Designing a minibinder against a UspA-like protein

The target is a UspA-like universal stress protein from Natronococcus, or possibly one domain of it.

Target sequence: MNERLLVPINDSDPARAALEDATELFDPGEIVLLHVLEMDELTHGAAGAAAGSLRDEREEEAEELFEDARQRIGDEVSVETILKTGQPSTVIVEAADSGDIDHIVMGSHGRSGISGLLVGSVAKNVIESSPVSVTISRP

The starting binder has 82 residues: MSPRERYRAALDSPERREVLRKGAEPPPEEASEEDIALVRRFVARLPGNAFLAVFRATAEGRGAFEFMQRIARLVEERERRQ

Predicted starting complex, target first:
């Protein structure tokens, strides 16, 4: 009955705008929050204990993002959280393909005016590859 | 009309149908004022923070997206020269 939405999140204004749209423009039964860790080369060359400590820190930050998002969504919507490492657009499309997702709602930076409709590379790649419809939000 | 109702109405709008039609045509080499106005009108129908239309995961929907991106890119290039 109600839609199951995939909402990629991070600590940015576009991501917050997307979460707002997910709750306001849809009647979701469930929201799946996805955060992608973009650790290019994972640890910038760090190894051993240093690499482990950095990953732990990133995971703690992700849990704070999920908790903040849950507070904004409220208790009336079922919320699932997913944390993945990888290239953002690839991870997002894979999550949509495997999770019974009806719609992706995600943010993109942009300026005002018509030229500001240009989406970033992550959003562009998601739209080109997505198995489901995509809504792009900007504050 | 609620934001949800406005969003659904945008999906059935004449503007969306025209953007879909333009997306099935060869990409424009210049951003005509008519194309700019069309894209502006379609975006204006979207409620909330939504800024790029929902499209189905189809060749038709991707064509519409590429048309809008093409217009935006051509306008950016025009503005950069000024």
């Amino acid at each position: 009955m109600n839609e199951r939405l995939l909402v990629p999140i991070n600590d940015s204004d576009p991501a917050r705008a997307a979460l707002e749209d997910a709750t306001e423009l849809f009647d979701p039964g469930e929201i799946v929050l996805l955060h992608v860790l973009e650790m290019d080369e994972l640890t910038h060359g760090a190894a051993g204990a240093a690499a482990g400590s950095l990953r732990d820190e990133r995971e703690e930050e992700a849990e704070e993002l999920f908790e903040d998002a849950r507070q904004r969504i409220g208790d009336e919507v079922s919320v699932e959280t997913i944390l993945k490492t990888g290239q953002p657009s690839t991870v997002i499309v894979e999550a949509a393909d495997s999770g019974d997702i009806d719609h992706i709602v995600m943010g993109s930076h942009g300026r005002s005016g018509i030229s500001g409709l240009l989406v970033g590379s992550v959003a562009k790649n998601v739209i080109e590859s997505s198995p489901v419809s995509v809504t792009i939000s900007r504050p | 009309m609620s934001p949800r109702e406005r969003y659904r109405a945008a999906l059935d709008s004449p503007e969306r149908r025209e953007v879909l039609r333009k997306g099935a045509e060869p990409p424009p080499e210049e951003a005509s004022e008519e194309d700019i106005a069309l894209v502006r009108r379609f975006v204006a129908r979207l409620p909330g923070n939504a800024f790029l239309a929902v499209f189905r995961a189809t060749a038709e929907g991707r064509g519409a997206f590429e048309f809008m991106q093409r217009i935006a890119r051509l306008v950016e290039e025009r503005e950069r020269r000024q």

The site centres on the target's strand at V134 to S137. On one side lies a helix bearing E20, D21 and L25; on the other are the largely hydrophobic stretch from I114 to V119 and a helix bearing I127 and E128.

Every structure and binding effect described here is predicted by computation, not measured. Each variant is built on and compared with the incumbent, the best design so far. Substitutions are always in the binder, and target residues are marked as such.

1. Y7F+F42Y+E60A. Y7, in the first helix, lies against target L25 and F26 and hydrogen-bonds to target T135; F42 and E60 have no lasting contact. What does losing the hydroxyl at 7 do? Result: the variant ranks higher and becomes the incumbent. F7 keeps the hydrophobic contacts, so the hydrogen bond looks dispensable, though no single substitution can be credited.

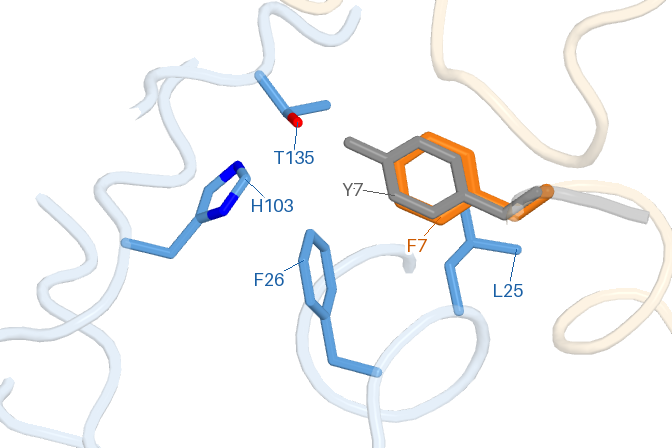
Y7F beside target L25, F26, H103 and T135, with the old side chain gray, the new one orange and target residues blue. In every panel, a dashed line is a polar contact in that particular model; only those that persist from model to model count as bonds in the text.

2. F7S+N49D+R56D. F7 covers target L25 and F26, loop residue N49 hydrogen-bonds to target A17, E20, D21 and R138, and R56 meets target P131. How do serine and two aspartates fare? Result: a much weaker binder is expected. S7 hardly reaches the target and D49 loses the network, although D56 bonds to target S133. Losing the ring and bringing an acid toward acidic residues may both hurt.

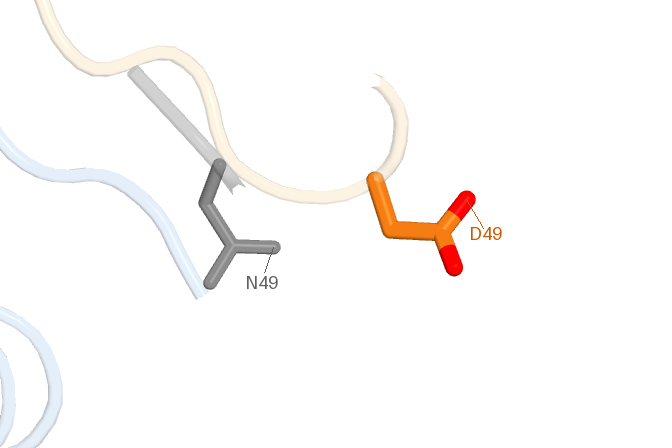
N49D, with the old binder laid onto the new pose and no target residue near enough to draw.

3. A53V+V75G. Strand residue A53 grazes target V134 and T135, while V75, in the last helix, rests on target I114. What comes of enlarging one and shrinking the other? Result: the rank is about the same, and the incumbent stays. V53 gains contact with target T135 and G75 loses most of its own; the effects may be small or may cancel.

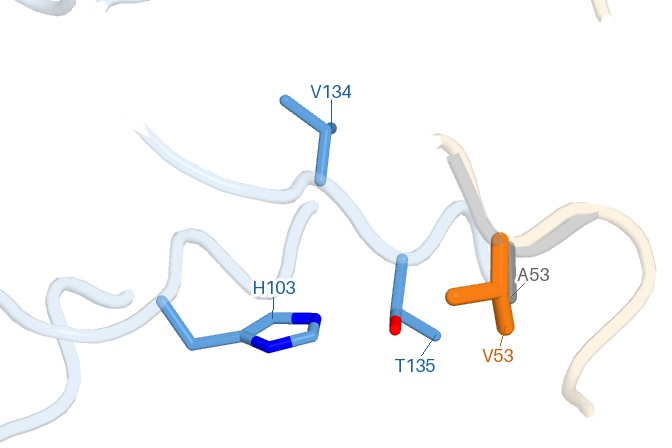
A53V near target H103, V134 and T135.

4. A50L+A53T+R56I. A50 bonds through its backbone to target D21, A53 skims the target strand, and R56 touches target P131. What do branched side chains do here? Result: this variant ranks lower. L50 reaches target L25 and T135, but binder N49 loses its bonds to target A17 and E20, suggesting that leucine displaces the loop. T53 and I56 make little contact.

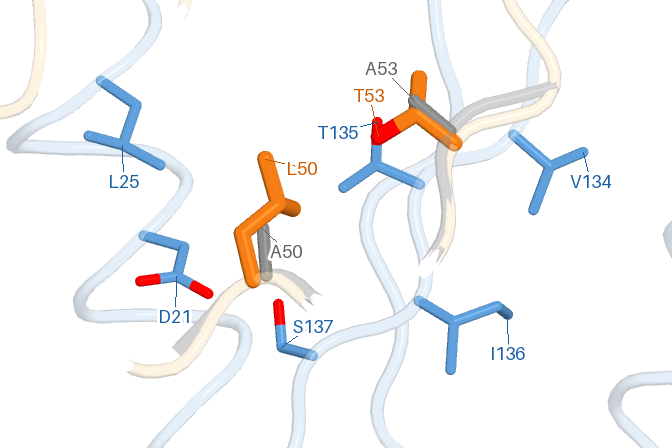
A50L+A53T with target D21, L25 and the strand from V134 to S137.

5. V39L+N49L+E76K. V39, in the third helix, touches target I114, N49 holds its polar network, and E76 forms a salt bridge with target R111. How do two leucines and a charge reversal compare? Result: the rank holds roughly level, so nothing is kept. L49 lies against target E20 and retains the backbone bond to target R138, while K76 faces a like charge. New contact between L39 and target L117 may offset the lost polar interactions.

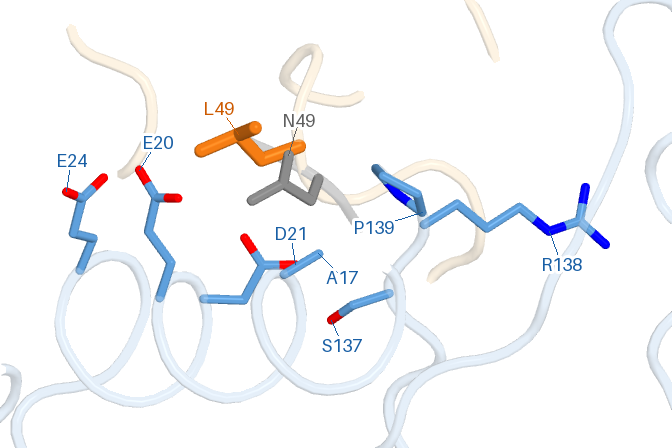
N49L among target A17, E20, D21 and R138.

6. V43I+A59D+E66R. V43, in the third helix, meets target L117; A59 and E66, in the last, have no persistent partner. What follows from a larger hydrophobe and altered charges? Result: the variant is expected to be a stronger binder and takes over as incumbent. I43 stays on target L117, and R66 forms a salt bridge with target E128. That pairing is a plausible contributor, though it is not tested alone.

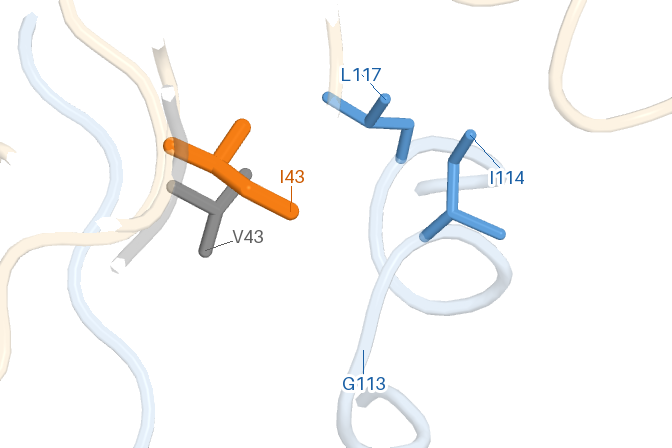
V43I near target G113, I114 and L117.

7. R4Y+I36Y+A50L. R4 lies along target L25, F26 and D27, I36 brushes target I114, and A50 bonds to target D21. How does the interface respond to two tyrosines and a leucine? Result: the design ranks far lower. Y4 retains only target L25, and Y36 adds little. L50 gains contacts, yet again appears in a losing variant; its bulk and the loss of arginine beside an aspartate are both suspects.

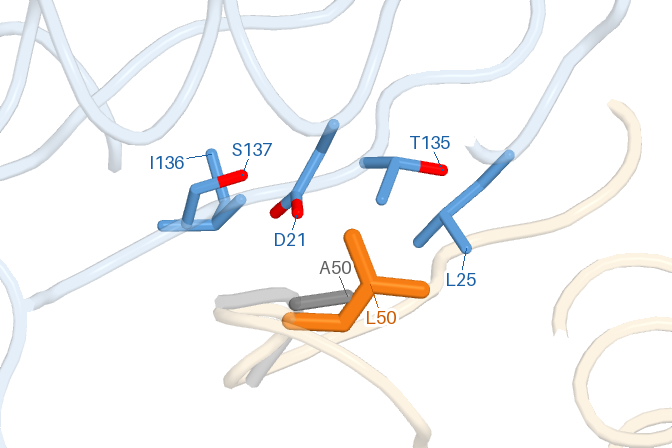
L50 from A50L beside target D21, L25 and T135.

8. R16Y+V19L. Both residues sit in the second helix, without sustained target contact. Does changing them matter? Result: the variant ranks higher and is the new incumbent. Neither new side chain settles against the target. Elsewhere, binder R40 meets target I114 and the R56 backbone bonds to target S133. An effect through the binder's own fold is possible, but the contacts leave the gain unexplained.

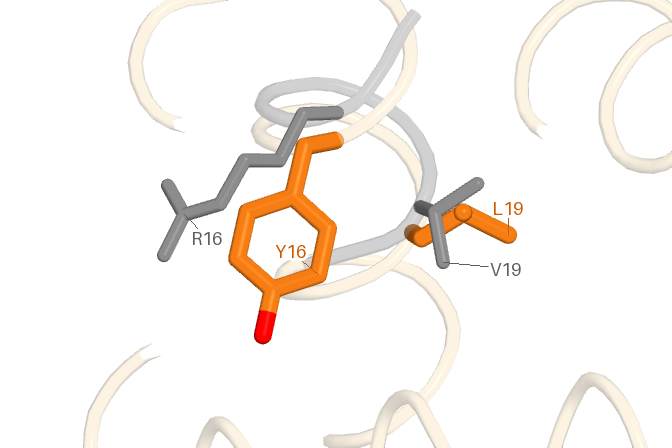
R16Y+V19L, with no target residue close enough to draw.

9. F51N+L52I+I71V. F51 sits against target G116, L117 and R138, both it and L52 pair by backbone with target I136, and I71 grazes target I114. What happens when the strand's side chains change? Result: binding is predicted to be much weaker. N51 now pairs with target R138 and binder A53 with target I136, while I52 meets target D21, L25 and T135. The strand appears to slip in register, perhaps for lack of the ring.

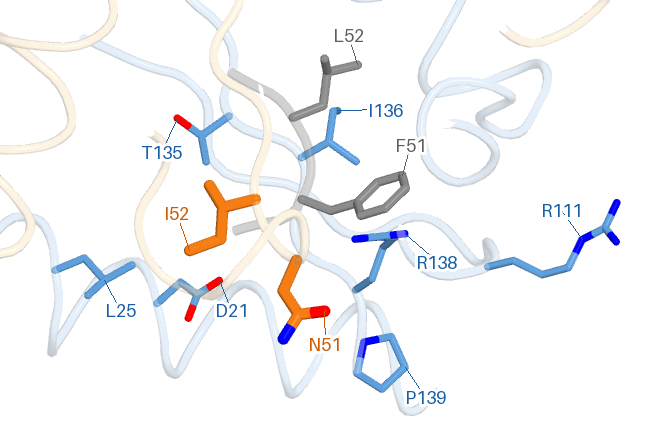
F51N+L52I with target D21, L25, T135, I136 and R138.

10. A50V+A53T+A72V. A50 bonds to target D21, A53 lightly contacts the target strand, and A72, in the last helix, nestles among target I114, L117 and L118. What is the effect of enlarging all three? Result: the variant ranks much lower. V50 loses the backbone bond, V72 loses target I114, and T53 adds nothing. Branching close to the backbone may crowd these positions.

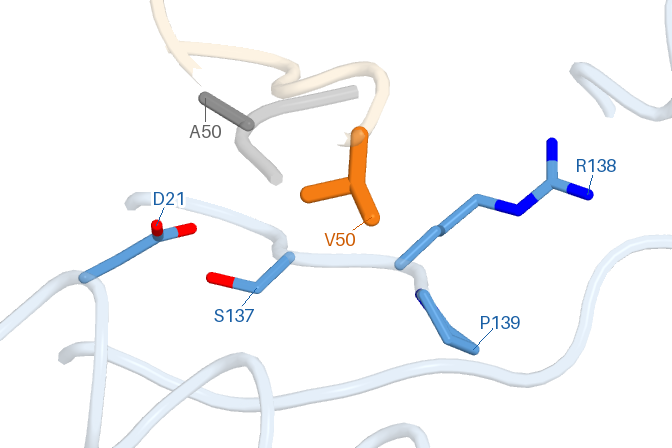
A50V near target D21, S137, R138 and P139, with the old binder laid onto the new pose.

11. G48Y+R56S+V75H. Loop residue G48 skims target D21 and L25, R56 bonds by backbone to target S133, and V75 touches target I114. How does this mix of rings and serine fare? Result: a weaker binder is expected. Y48 spreads over target E20, E24 and L25, but S56 and H75 make only faint contact. Replacing glycine may also strain the loop.

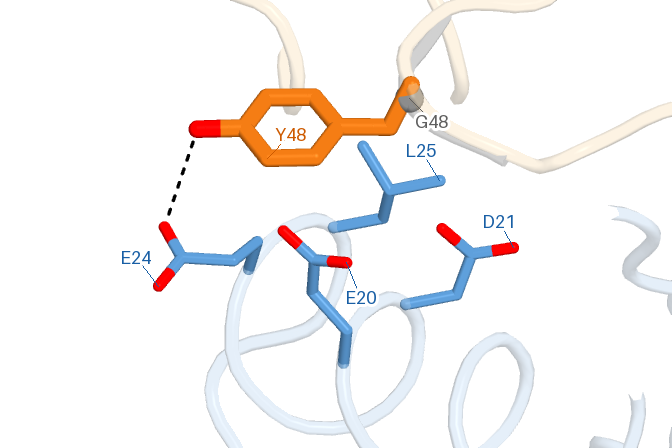
G48Y beside target E20, D21, E24 and L25.

12. R4L+F51L+E79M. R4 now has a salt bridge with target D27, F51 lies against target G116, L117 and R138, and E79 brushes target S115. What do aliphatic replacements bring? Result: the rank falls sharply. L4 keeps only target L25, which binder F7 loses, and M79 stays peripheral. L51 retains the ring's partners, so a loosened first helix is a likely factor, although leucine may also fill its space less well.

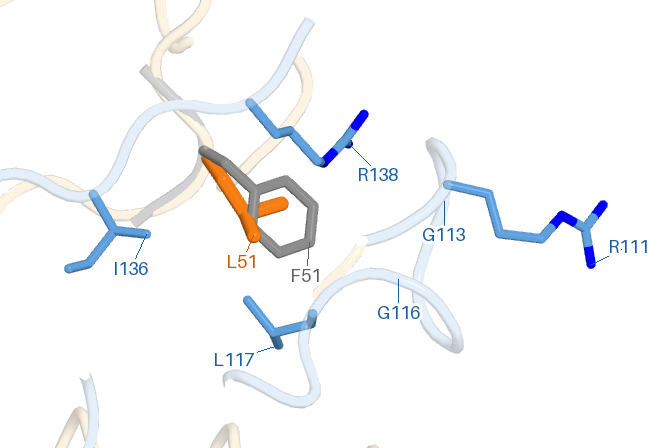
F51L among target G116, L117, I136 and R138.

13. P3K+F55L+A57K. P3 grazes target L25; in the loop after the strand, F55 touches target H103 and A57 meets target P131 and V132. Where do two lysines and a leucine leave the design? Result: it ranks about level, and the incumbent remains. K3 forms a salt bridge with target E24, possibly compensating for the contacts given up at 55 and 57.

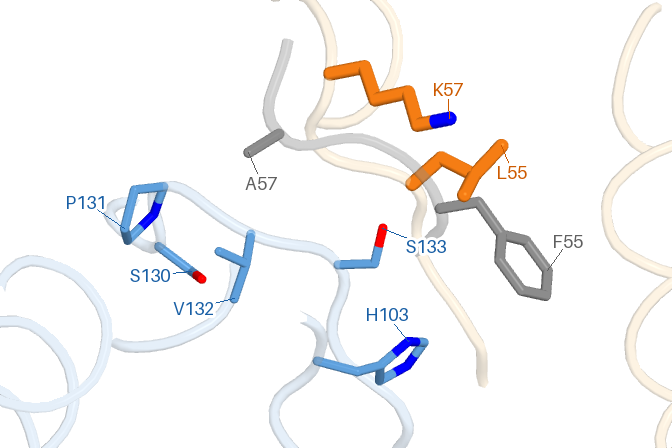
F55L+A57K near target H103, P131, V132 and S133.

14. V54A+F65Y. Strand residue V54 touches target I127 and pairs with target V134; F65, in the last helix, lies among target V119, K124, I127 and E128. What comes of trimming one and adding a hydroxyl to the other? Result: the variant is expected to bind far more weakly. A54 loses its packing and pairing, and Y65 keeps only target I127. These changes probably disturb a shared hydrophobic cluster.

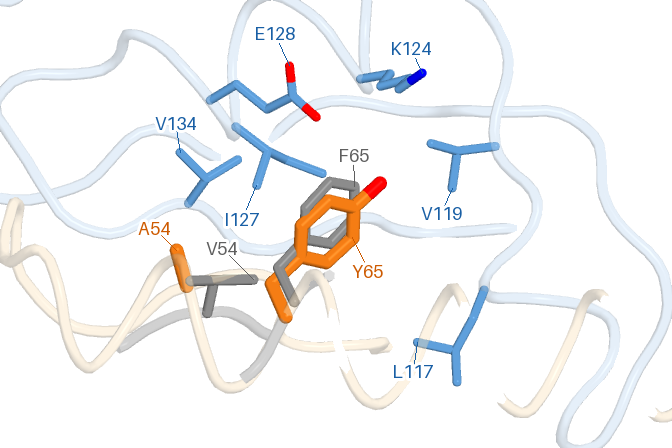
V54A+F65Y around target V119, K124, I127, E128 and V134.

15. N49S+A57K+R73E. N49 carries its hydrogen bonds, A57 meets target P131 and V132, and R73 skims target L118. How do these polar replacements compare? Result: they rank lower. S49 keeps backbone bonds to target D21 and R138 but loses the side-chain network, perhaps because it is too short. K57 again loses contact, this time without an added salt bridge elsewhere, and E73 remains marginal.

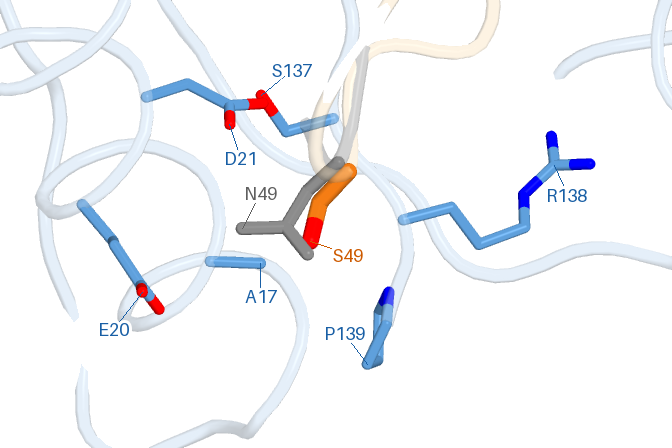
N49S beside target A17, E20, D21 and R138.

16. F7W+F65Q+A72W. F7 contacts target L25, F26, H103 and T135, F65 sits by target V119 and I127, and A72 faces target I114, L117 and L118. What do two tryptophans and a glutamine do? Result: the design ranks far lower. W7 retains only target F26, Q65 only target I127, and W72 loses target I114. Tryptophan may be too large, and glutamine too polar, for these surfaces.

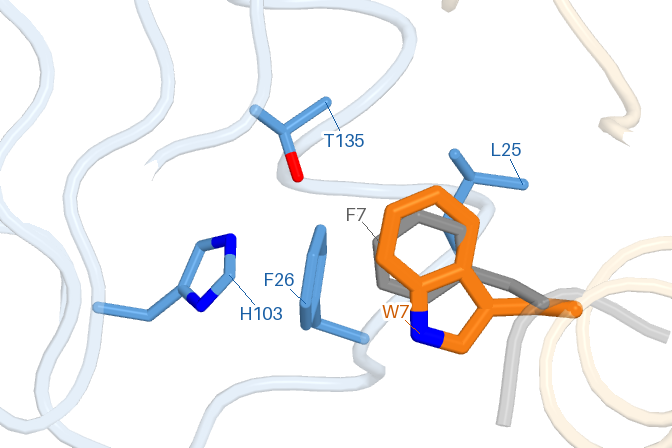
F7W near target L25, F26, H103 and T135.

17. P3V+N49R. P3 lies just off target L25, and N49 hydrogen-bonds to the acidic target E20 and D21. How does a positive charge fare there? Result: a much weaker binder is predicted. R49 forms salt bridges with both acids and V3 reaches target L25, but backbone bonds to target D21 and R138 disappear. Arginine may gain its charge pairs at the cost of the loop's position.

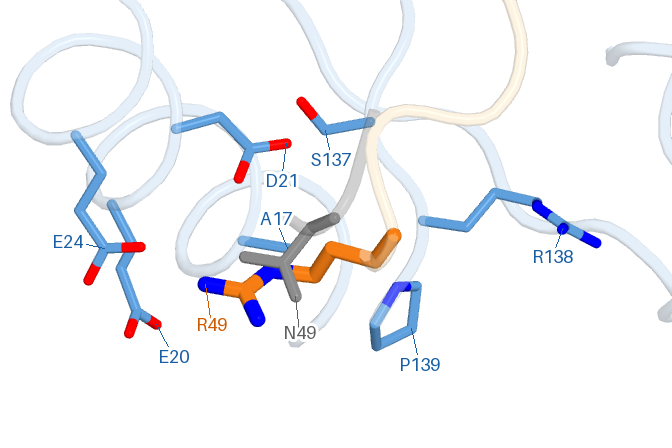
N49R among target A17, E20, D21, R138 and P139.

18. N49A+F51A+R66K. N49 and F51 meet the target around R138, and binder R66 pairs with target E128. What happens with shorter side chains? Result: the variant ranks much lower. Both alanines make only slight contact, and K66 fails to keep the salt bridge despite its charge. Several interactions vanish together, so their individual costs cannot be separated.

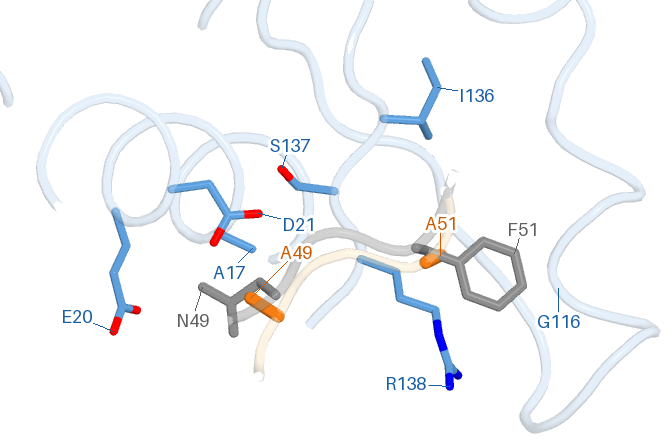
N49A+F51A near target E20, D21, G116, I136 and R138.

19. V54S+R62G+A72G. V54 touches target I127, R62 lies against target E128, and A72 meets target I114, L117 and L118. What do serine and two glycines change? Result: binding is expected to be far weaker. S54 keeps only its backbone pairing, G62 loses contact, and G72 hardly reaches its neighbours. Besides removing packing, the glycines may destabilize the last helix.

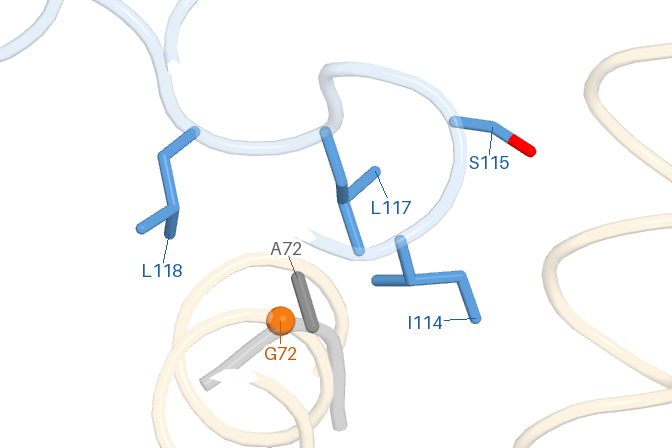
A72G beside target I114, S115, L117 and L118.

The best design overall is variant 8, which carries Y7F+R16Y+V19L+F42Y+V43I+A59D+E60A+E66R. It ranks far higher than the start, and its interface is predicted with confidence.

Final sequence: MSPRERFRAALDSPEYRELLRKGAEPPPEEASEEDIALVRRYIARLPGNAFLAVFRATDAGRGAFRFMQRIARLVEERERRQ

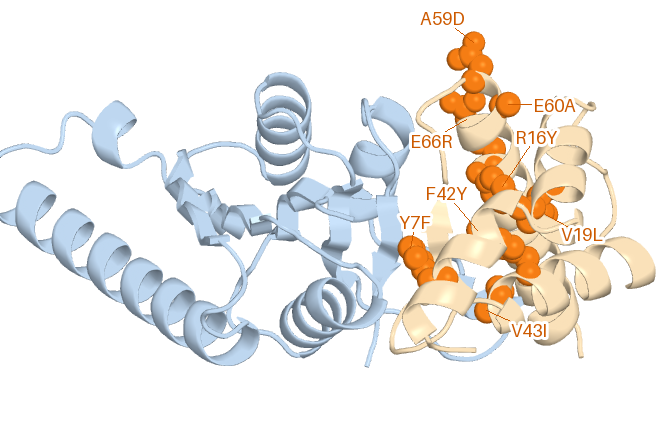
The final complex, with the target pale blue, the binder pale orange and side chains that differ from the start as orange spheres.

What does this target want? Since substitutions come in groups, preferences at single positions are inferences. The predictions favor a binder strand paired with target V134 and I136, with phenylalanine at 51 against target L117 and valine at 54 against target I127. Before the strand, they favor a small residue at 50 and asparagine at 49. Leucine at 49 is tolerated in one combination, whereas charged or smaller replacements accompany losses.

On one flank, the predictions favor binder F7 over target L25 and F26, with R4 beside target D27. On the other, they favor I43 against target L117, F65 between target V119 and I127, R66 opposite target E128, and alanine at 72, where both larger and smaller residues appear only in much lower-ranked variants. Binder positions 57 and 75 seem more forgiving, and changes away from the interface, as at 16 and 19, can help.

The predictions argue against bulk at 50 and 72, against replacing the phenylalanines at 7, 51 and 65, and against trading the loop's backbone hydrogen bonds for salt bridges.